Scientist: The target is adenylate cyclase from Microbacterium, with this sequence: MTTDAGASEPAASEPAASEPQRTFEVERKYDADADTPLPDWSAVPGIIRVSAGEPRELDARYFDTVDAALARAGVALRRRTGGPDAGWHIKGPRQGDGRLELGWPLDVDDQMPEAVAAAVAQWTTAELQPLARIENSRVAFHLSNAQGVVAEFVDDHVRATDLRAGRQRSWREWEMELGPAAPTDDAGRDAFFTAVEQAVRASGGRPPSSGSKLARALGA

The starting minibinder is: MSLREEIKEVIREVGLSREELIQVFGFAYFIYMTRPEPEKRKELLEEIKSYMSEEARRLYERLEKLIEKYAEEKGGKPALAKEVFEEAREILSE

Here is the predicted structure of the unmutated complex.
């Protein structure tokens, strides 16, 4: 018997390919220079293990209308390959450190699945065109306690192309995203991120210069 | 009172910056367009409301009541929600 009788569980453990996976991502970003050492996470209270780094080569392609209908609505549409969450994503607007995201698995070809196109129609029926390409050499680390993964830290070396301006940018950044074993109350999350930021600053990391990789890719 | 005037009043009563208003309206739009069932929206909101500022939560609640009020008169929540958010976007544009 499952502990949660949600709509996605009648006969299968996975949602149908046309139905999106809905997640709420809670994360903070930091800027780093090419030679900035990684922070020492072993000093963060409650963390008993930091995994070995797992390299991932991510390739994200973003789409919007000529007049940026999705951006004006506060959402972003991408197809990303590589990594454990490869797929099509509609990333929602941020609220605090969090944002809603819809995800669909990749099809066998590069074409946008009908389910994704149907979801985008909520915001626009105008033609979608390439907007940006973001290639990212990522190394991922899991920070764990006795109950599981508290957070995932990623070290990103980004190479971005603004396809409309024909301009390339590259940078390094970090993200710390809360995992299933993260604190569930405000005070606990604040304490965790406070400790994270202390380790980040000690290593030479800085507050983020942009709210998203897409915005930074486009020169914002 | 018109929909536009009610949206302006809601905006005036919440002490949010223009950028914060744009974020809350966009977030609310995303919720309404991706979870049309009211009970499912409430469940999602309860799960994530601790990540929203008190002012953002108040704005969302005021918008929800406004949408529900007008939905009873027009017979369709998703279409009315889009109208509300498009009007809000116009009000907030420069």
């Amino acid at each position: 018997m499952t502990t949660d009788a949600g709509a996605s569980e009648p006969a299968a453990s996975e949602p149908a390919a046309s139905e999106p996976q809905r997640t709420f991502e809670v994360e903070r970003k930091y800027d780093a220079d090419a030679d900035t050492p990684l922070p020492d996470w072993s000093a963060v209270p409650g963390i008993i293990r930091v995994s070995a780094g797992e390299p991932r080569e991510l390739d994200a392609r973003y789409f919007d209308t000529v007049d940026a209908a999705l951006a004006r609505a506060g959402v972003a549409l991408r197809r990303r390959t590589g990594g454990p969450d490869a797929g099509w994503h509609i990333k929602g607007p941020r609220q605090g450190d969090g944002r809603l995201e819809l995800g669909w698995p990749l099809d066998v070809d590069d074409q946008m699945p009908e389910a994704v196109a149907a979801a985008v129609a909520q915001w626009t029926t105008a033609e979608l065109q390439p907007l940006a390409r973001i290639e990212n050499s990522r190394v991922a680390f899991h920070l764990s306690n006795a109950q599981g993964v508290v957070a995932e830290f990623v070290d990103d070396h980004v190479r971005a192309t603004d396809l409309r301006a024909g301009r390339q940018r590259s940078w390094r950044e970090w993200e710390m995203e809360l995992g299933p074993a993260a604190p569930t109350d405000d005070a606990g999350r604040d304490a965790f991120f406070t400790a994270v930021e202390q380790a980040v600053r000690a290593s030479g990391g800085r507050p983020p210069s942009s709210g998203s990789k897409l915005a930074r890719a486009l020169g914002a | 009172m018109s929909l536009r005037e009610e949206i302006k009043e809601v905006i005036r009563e919440v002490g949010l910056s223009r950028e914060e208003l744009i974020q809350v309206f966009g977030f609310a739009y995303f919720i309404y367009m991706t979870r049309p069932e009211p009970e499912k929206r409430k469940e999602l909101l309860e799960e994530i409301k601790s990540y929203m500022s008190e002012e953002a939560r108040r704005l969302y609640e005021r918008l929800e009541k406004l949408i529900e009020k007008y939905a009873e008169e027009k017979g369709g929540k998703p279409a009315l929600a889009k109208e509300v958010f498009e009007e809000a976007r116009e009000i907030l544009s420069e």

Nothing here is measured, as the structures and the effects on binding are all computed predictions.

What happens with F30→L and Y51→R in the binder?

Colleague: That design is predicted to bind much more weakly. In the starting binder, F30 in helix 2 sits among the target's V75, I90, G92, P93, L100, L102 and W123, while Y51 in helix 3 lies against target F24, V26 and R189. The mutant has no reliable placement. Leucine may underfill the pocket and arginine may repel R189, but their effects can't be separated. The starting design remains the parent.

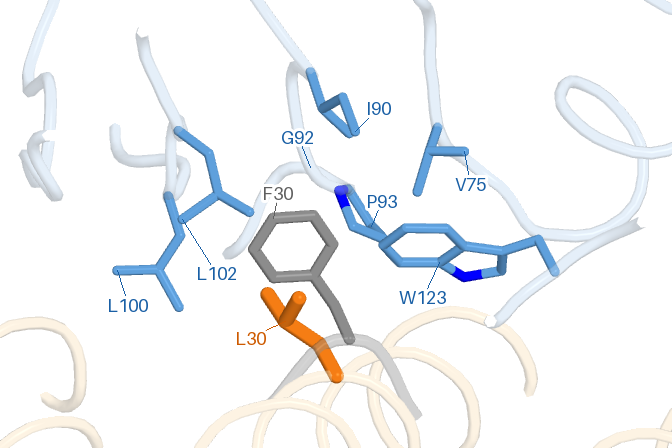
F30→L is overlaid on the parent's pose near target V75, I90, L100 and W123, with the old side chain gray, the new one orange and target residues blue. Each close-up shows one of several predicted models, with close polar atoms joined by dashes; the description keeps to bonds found in a majority of the models.

Scientist: What about M33→A and T34→L, in helix 2?

Colleague: The pair is predicted to bind more tightly and becomes the parent. Binder position 33 trades contact with target Q122 for W123. Position 34 keeps target L102 but loses W123 and a backbone hydrogen bond to R22. Meanwhile, the binder's R35 leaves target R22 and hydrogen-bonds to Q122. Separating those positive charges may help, though neither mutation can be credited alone.

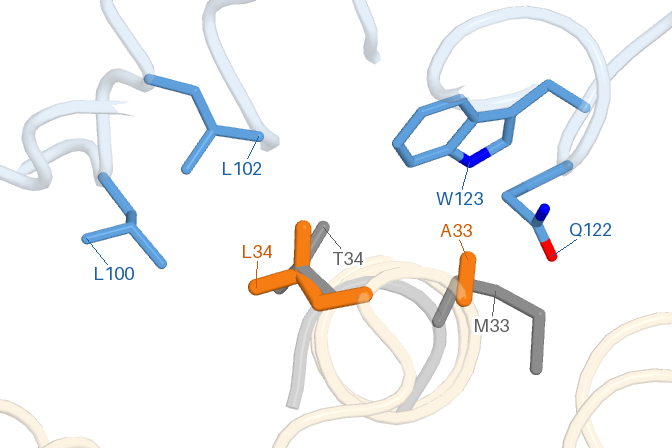
T34→L and M33→A are shown with target L100, L102, Q122 and W123.

Scientist: How does F27→I with F85→V fare?

Colleague: Predicted binding is far weaker, so both are dropped. The parent's F27 in helix 2 rests against target Q95, and its F85 in helix 5 against target R72 and A73. Smaller, branched side chains may cover these surfaces poorly, but the modelled complex is too uncertain to show new contacts.

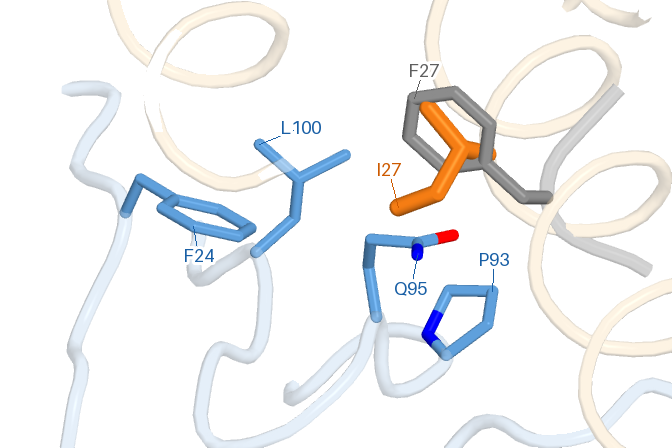
F27→I is shown with target F24, P93, Q95 and L100.

Scientist: And Q23→S, F30→L, Y51→I and K82→Q together?

Colleague: This design is expected to bind much more weakly, and the parent stays. There, binder Q23 makes a backbone hydrogen bond to target Q95, and binder K82 only grazes target W123. The mutant can't be placed with confidence. It again lacks the binder's rings at 30 and 51, a plausible cause, though four simultaneous mutations leave that open.

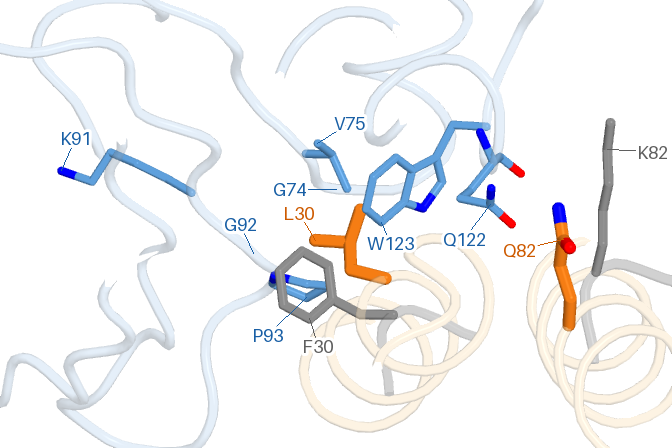
F30→L and K82→Q are overlaid on the parent's pose near target V75, P93, Q122 and W123.

Scientist: What do K40→Y and S50→Y do in helix 3?

Colleague: They weaken predicted binding and aren't kept. Binder K40 has no lasting contact, whereas Y40 hydrogen-bonds to target R22. Binder S50 skims target D186 and R189, whereas Y50 makes a backbone hydrogen bond to R189. The bond from binder R35 to target Q122 disappears, but the contacts don't clearly explain the result. New hydrogen bonds needn't be a net gain, since they replace bonds to water.

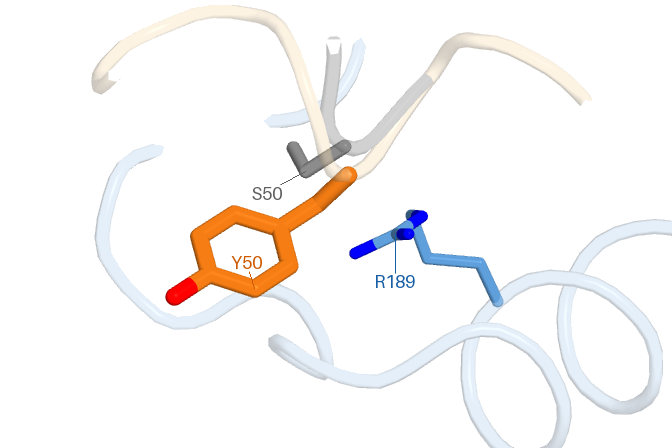
S50→Y is shown with target R189.

Scientist: Suppose the mutations are E47→R and F85→G.

Colleague: Then the design is predicted to bind far more weakly, leaving the parent in place. Binder position 47 just brushes target F24 either way, but G85 gives up the ring's contacts with target R72 and A73. Glycine also tends to destabilize helices, so position 85 is the likelier cause.

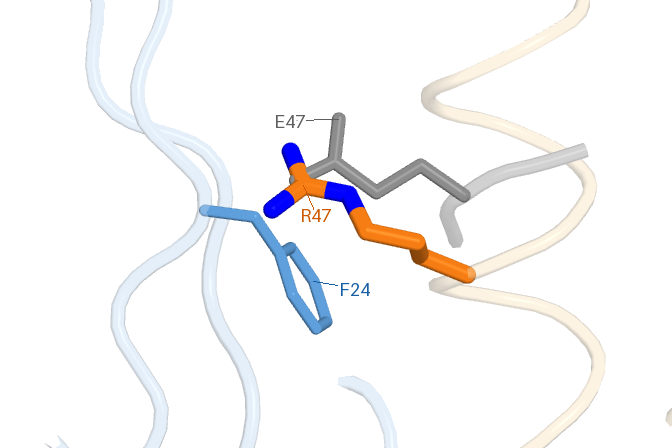
E47→R is shown with target F24.

Scientist: What comes of V24→T and F30→M?

Colleague: Much weaker binding is predicted, and neither carries forward. Binder T24 turns a glancing contact with target Q95 into a hydrogen bond. Binder M30 keeps target G92, L100, L102 and W123 but loses V75, I90 and P93, suggesting that a flexible chain fills the pocket less well than a flat ring. Binder R35 also returns near the like charge of target R22.

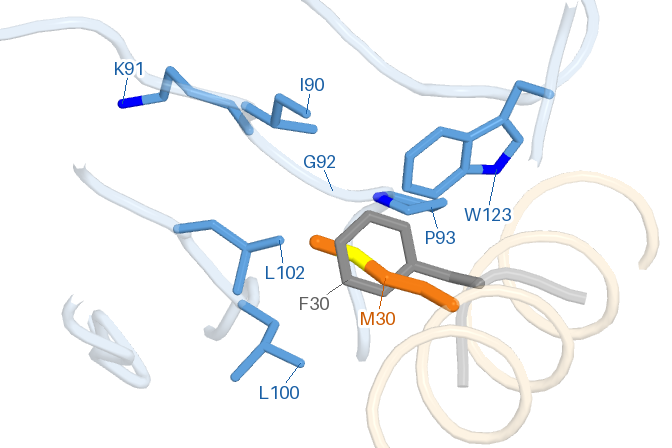
F30→M is shown with target I90, P93, L100, L102 and W123.

Scientist: How about R35→F with K40→E?

Colleague: That design is predicted to bind more tightly and takes over as parent. In the loop after binder helix 2, position 35 gives up its hydrogen bond to target Q122 and lays a ring against target R22 and L100. An aromatic face can lie along arginine without repulsion, which may suit this spot. Binder L34 also picks up target A119 and W123. Binder E40 has no persistent contact, though its charge could contribute.

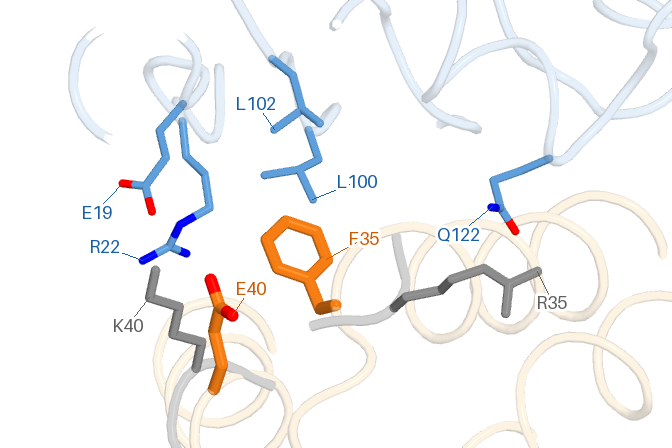
R35→F and K40→E are shown with target E19, R22, L100, L102 and Q122.

Scientist: And L45→I with F85→L?

Colleague: The modelled binding is weaker, so the parent stands. Binder position 45 makes no regular contact before or after, and L85 touches target A73 as phenylalanine does. Elsewhere, binder F30 loses target K91, binder A33 loses target W123, and a salt bridge to target R22 passes from binder E47 to E40. The effect may be indirect, as the mutated positions offer no clear explanation.

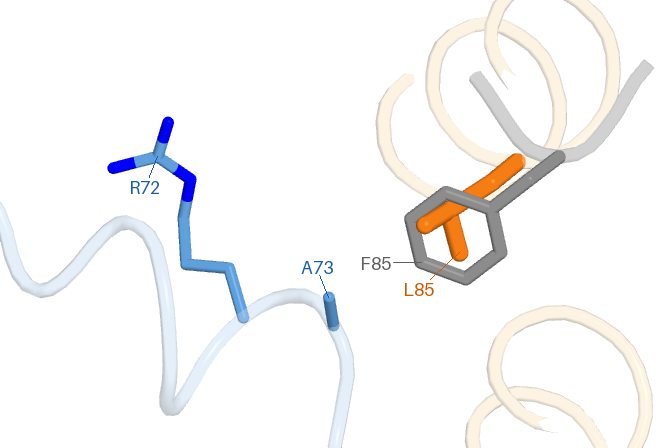
F85→L is shown with target R72 and A73.

Scientist: What is the effect of E37→N and K77→E?

Colleague: Predicted binding is essentially unchanged, and the parent is retained. Neither binder position, 37 in a loop or 77 in helix 5, engages the target consistently with either side chain, which probably explains the indifference to charge.

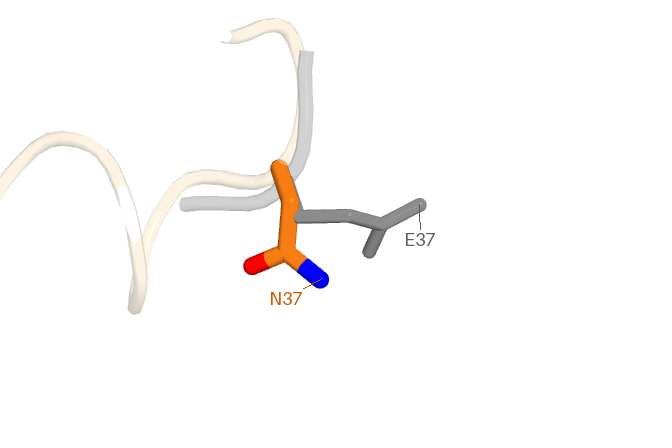
E37→N is shown, with no target residue near enough to draw.

Scientist: What about F25→L, S50→P, L80→A and R89→M?

Colleague: With these, the binder is predicted to bind more tightly, and all four enter the parent. Binder P50 loses serine's hydrogen bonds to target R189 and only brushes D186. In helix 5, M89 loses arginine's hydrogen bond to the backbone of target R72, keeping a faint contact. Binder positions 25 and 80 stay off the interface, while I48 gains target L100. These contacts don't readily explain the gain; a change in how the helices settle is one possibility.

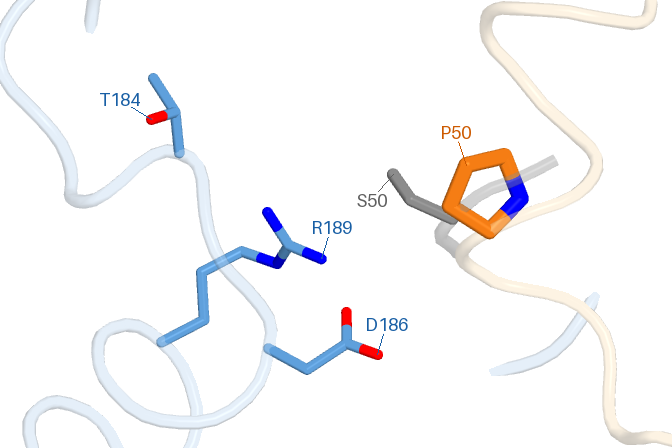
S50→P is shown with target T184, D186 and R189.

Scientist: How do Y29→L and F30→W compare with that parent?

Colleague: They make predicted binding much weaker and are discarded. Binder L29 still meets target W123 but lacks tyrosine's hydroxyl, and the hydrogen bond to the backbone of target Q122 goes. Binder W30 gains target K91 and L102 while losing V75 and I90, so the larger ring may not seat in the same part of the pocket.

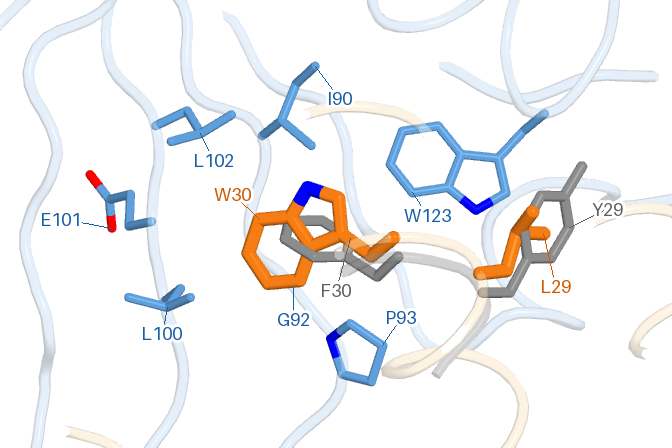
F30→W and Y29→L are shown with target I90, P93, L100, L102 and W123.

Scientist: What happens with A33→P and F35→Y?

Colleague: The design is computed to bind far more weakly, so the parent holds. Binder Y35 rests against target R22 just as phenylalanine does, while P33 keeps target Q122 but loses W123. Proline may distort helix 2, which would fit binder Y29 losing its hydrogen bond to target Q122 and binder L34 losing target A119.

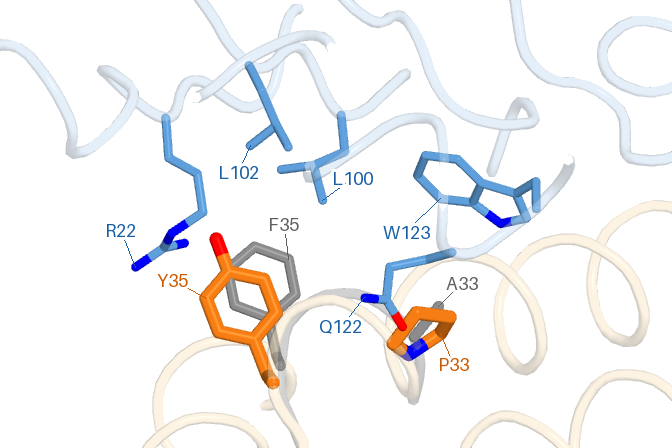
A33→P and F35→Y are shown with target R22, L100, L102, Q122 and W123.

Scientist: And F30→E with L44→Y?

Colleague: This pair is predicted to bind more weakly and is set aside. Binder E30 retains target P93, L100 and W123 but loses V75, I90 and G92, and a charge is probably costly among such nonpolar neighbors. In helix 3, binder Y44 keeps target L100 and exchanges R22 for F24, while nearby binder I48 loses L100. Either mutation could contribute.

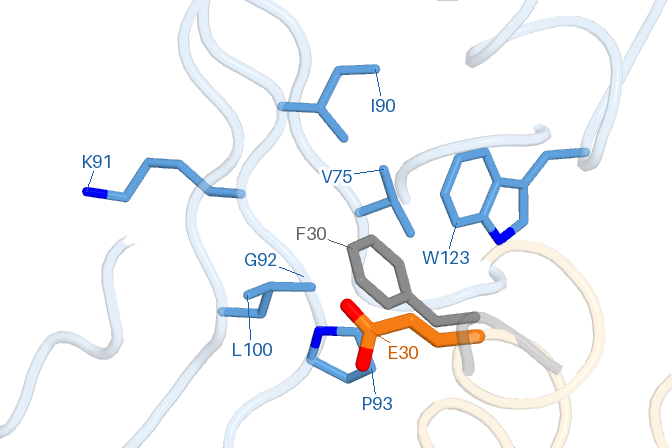
F30→E is shown with target V75, I90, P93, L100 and W123.

Scientist: What if F30→W comes with L34→V?

Colleague: Binding is expected to be much weaker, and the parent is unchanged. Binder W30 again trades target V75 and I90 for K91 and L102. The shorter V34 reaches target W123 but no longer L102 or A119. Both tryptophan designs share the same shift in the pocket, though neither isolates its cost.

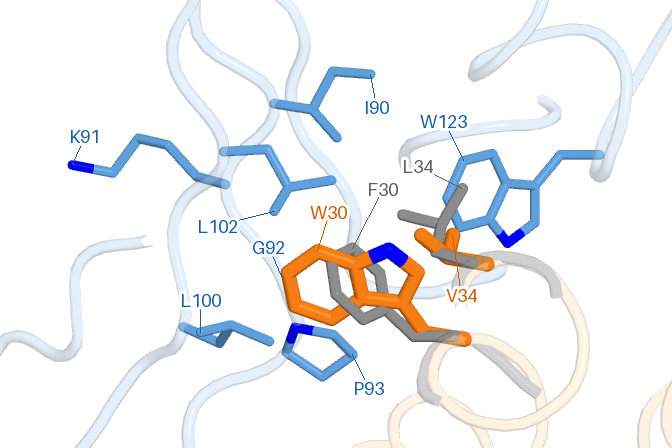
F30→W and L34→V are shown with target I90, K91, L100, L102 and W123.

Scientist: How does the combination of G26→I, L34→F, I48→M and F85→L do?

Colleague: It is predicted to bind far more weakly and isn't adopted. Binder I26 presses against target A73, G74 and P93, where glycine hardly reaches A73 and P93. Binder M48 keeps target F24 but swaps L100 for Q95, and binder L85 loses target A73. Binder F34 adds target I90 just as F30 loses it, so the extra bulk may crowd the ring already in the pocket.

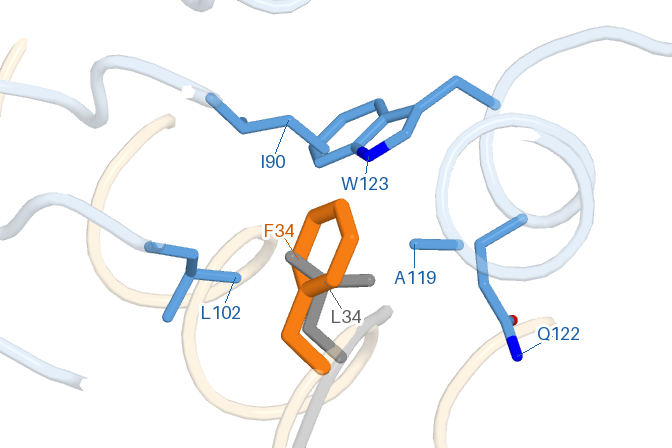
L34→F is shown with target I90, L102, A119, Q122 and W123.

Scientist: And Y29→L with L34→F?

Colleague: Weaker binding is predicted, so the parent stays. Binder L29 keeps target W123 without the hydrogen bond to Q122. Once more, binder F34 reaches target I90 while F30 loses it, supporting the idea that the two rings compete for space.

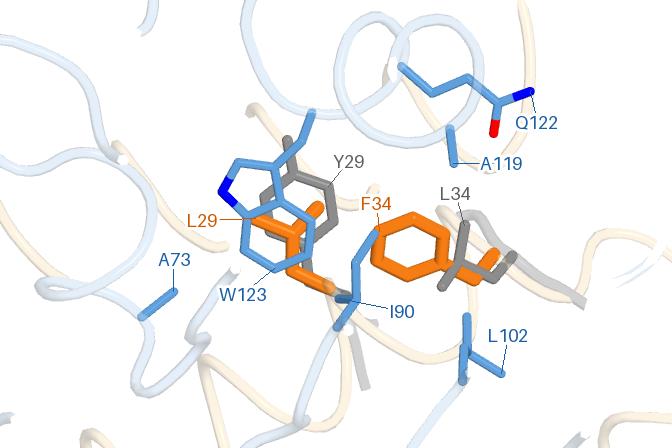
L34→F and Y29→L are shown with target A73, I90, L102, A119, Q122 and W123.

Scientist: Which design is best overall?

Colleague: The current parent, which is predicted to bind much more tightly than the start and has a confidently modelled interface. It carries F25→L, M33→A, T34→L, R35→F, K40→E, S50→P, L80→A and R89→M.

Its sequence is: MSLREEIKEVIREVGLSREELIQVLGFAYFIYALFPEPEERKELLEEIKPYMSEEARRLYERLEKLIEKYAEEKGGKPAAAKEVFEEAMEILSE

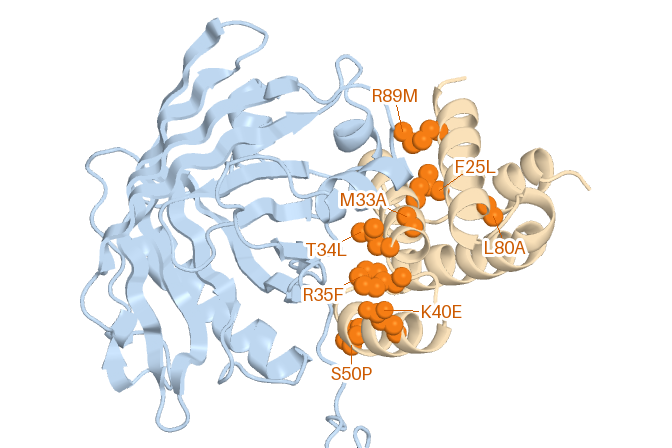
The final complex is shown with the target pale blue, the binder pale orange and the side chains that differ from the start as orange spheres.

Scientist: So what does this target want from a binder?

Colleague: The predictions favor a largely nonpolar face on helix 2, centered on phenylalanine at 30 in the pocket formed by target V75, I90, G92, P93, L100 and W123. Around it, they favor tyrosine at 29 to hydrogen-bond to the backbone of target Q122, a small alanine at 33, leucine at 34 against target L102, A119 and W123, and an uncharged ring at 35 beside target R22.

The binder's L44, I48 and Y51 extend that face across target R22, L100, F24, V26 and R189. Binder Q23, F27 and M52 meet target Q95, and the ring of binder F85 covers target A73.

Because the mutations come in groups, single-position preferences are inferences. Still, every design replacing binder F30, Y29, Y51 or F85 is predicted to bind more weakly. The predictions also discourage proline at 33 and either valine or phenylalanine at 34, and they favor preserving the fit around F30 over adding bulk or hydrogen bonds.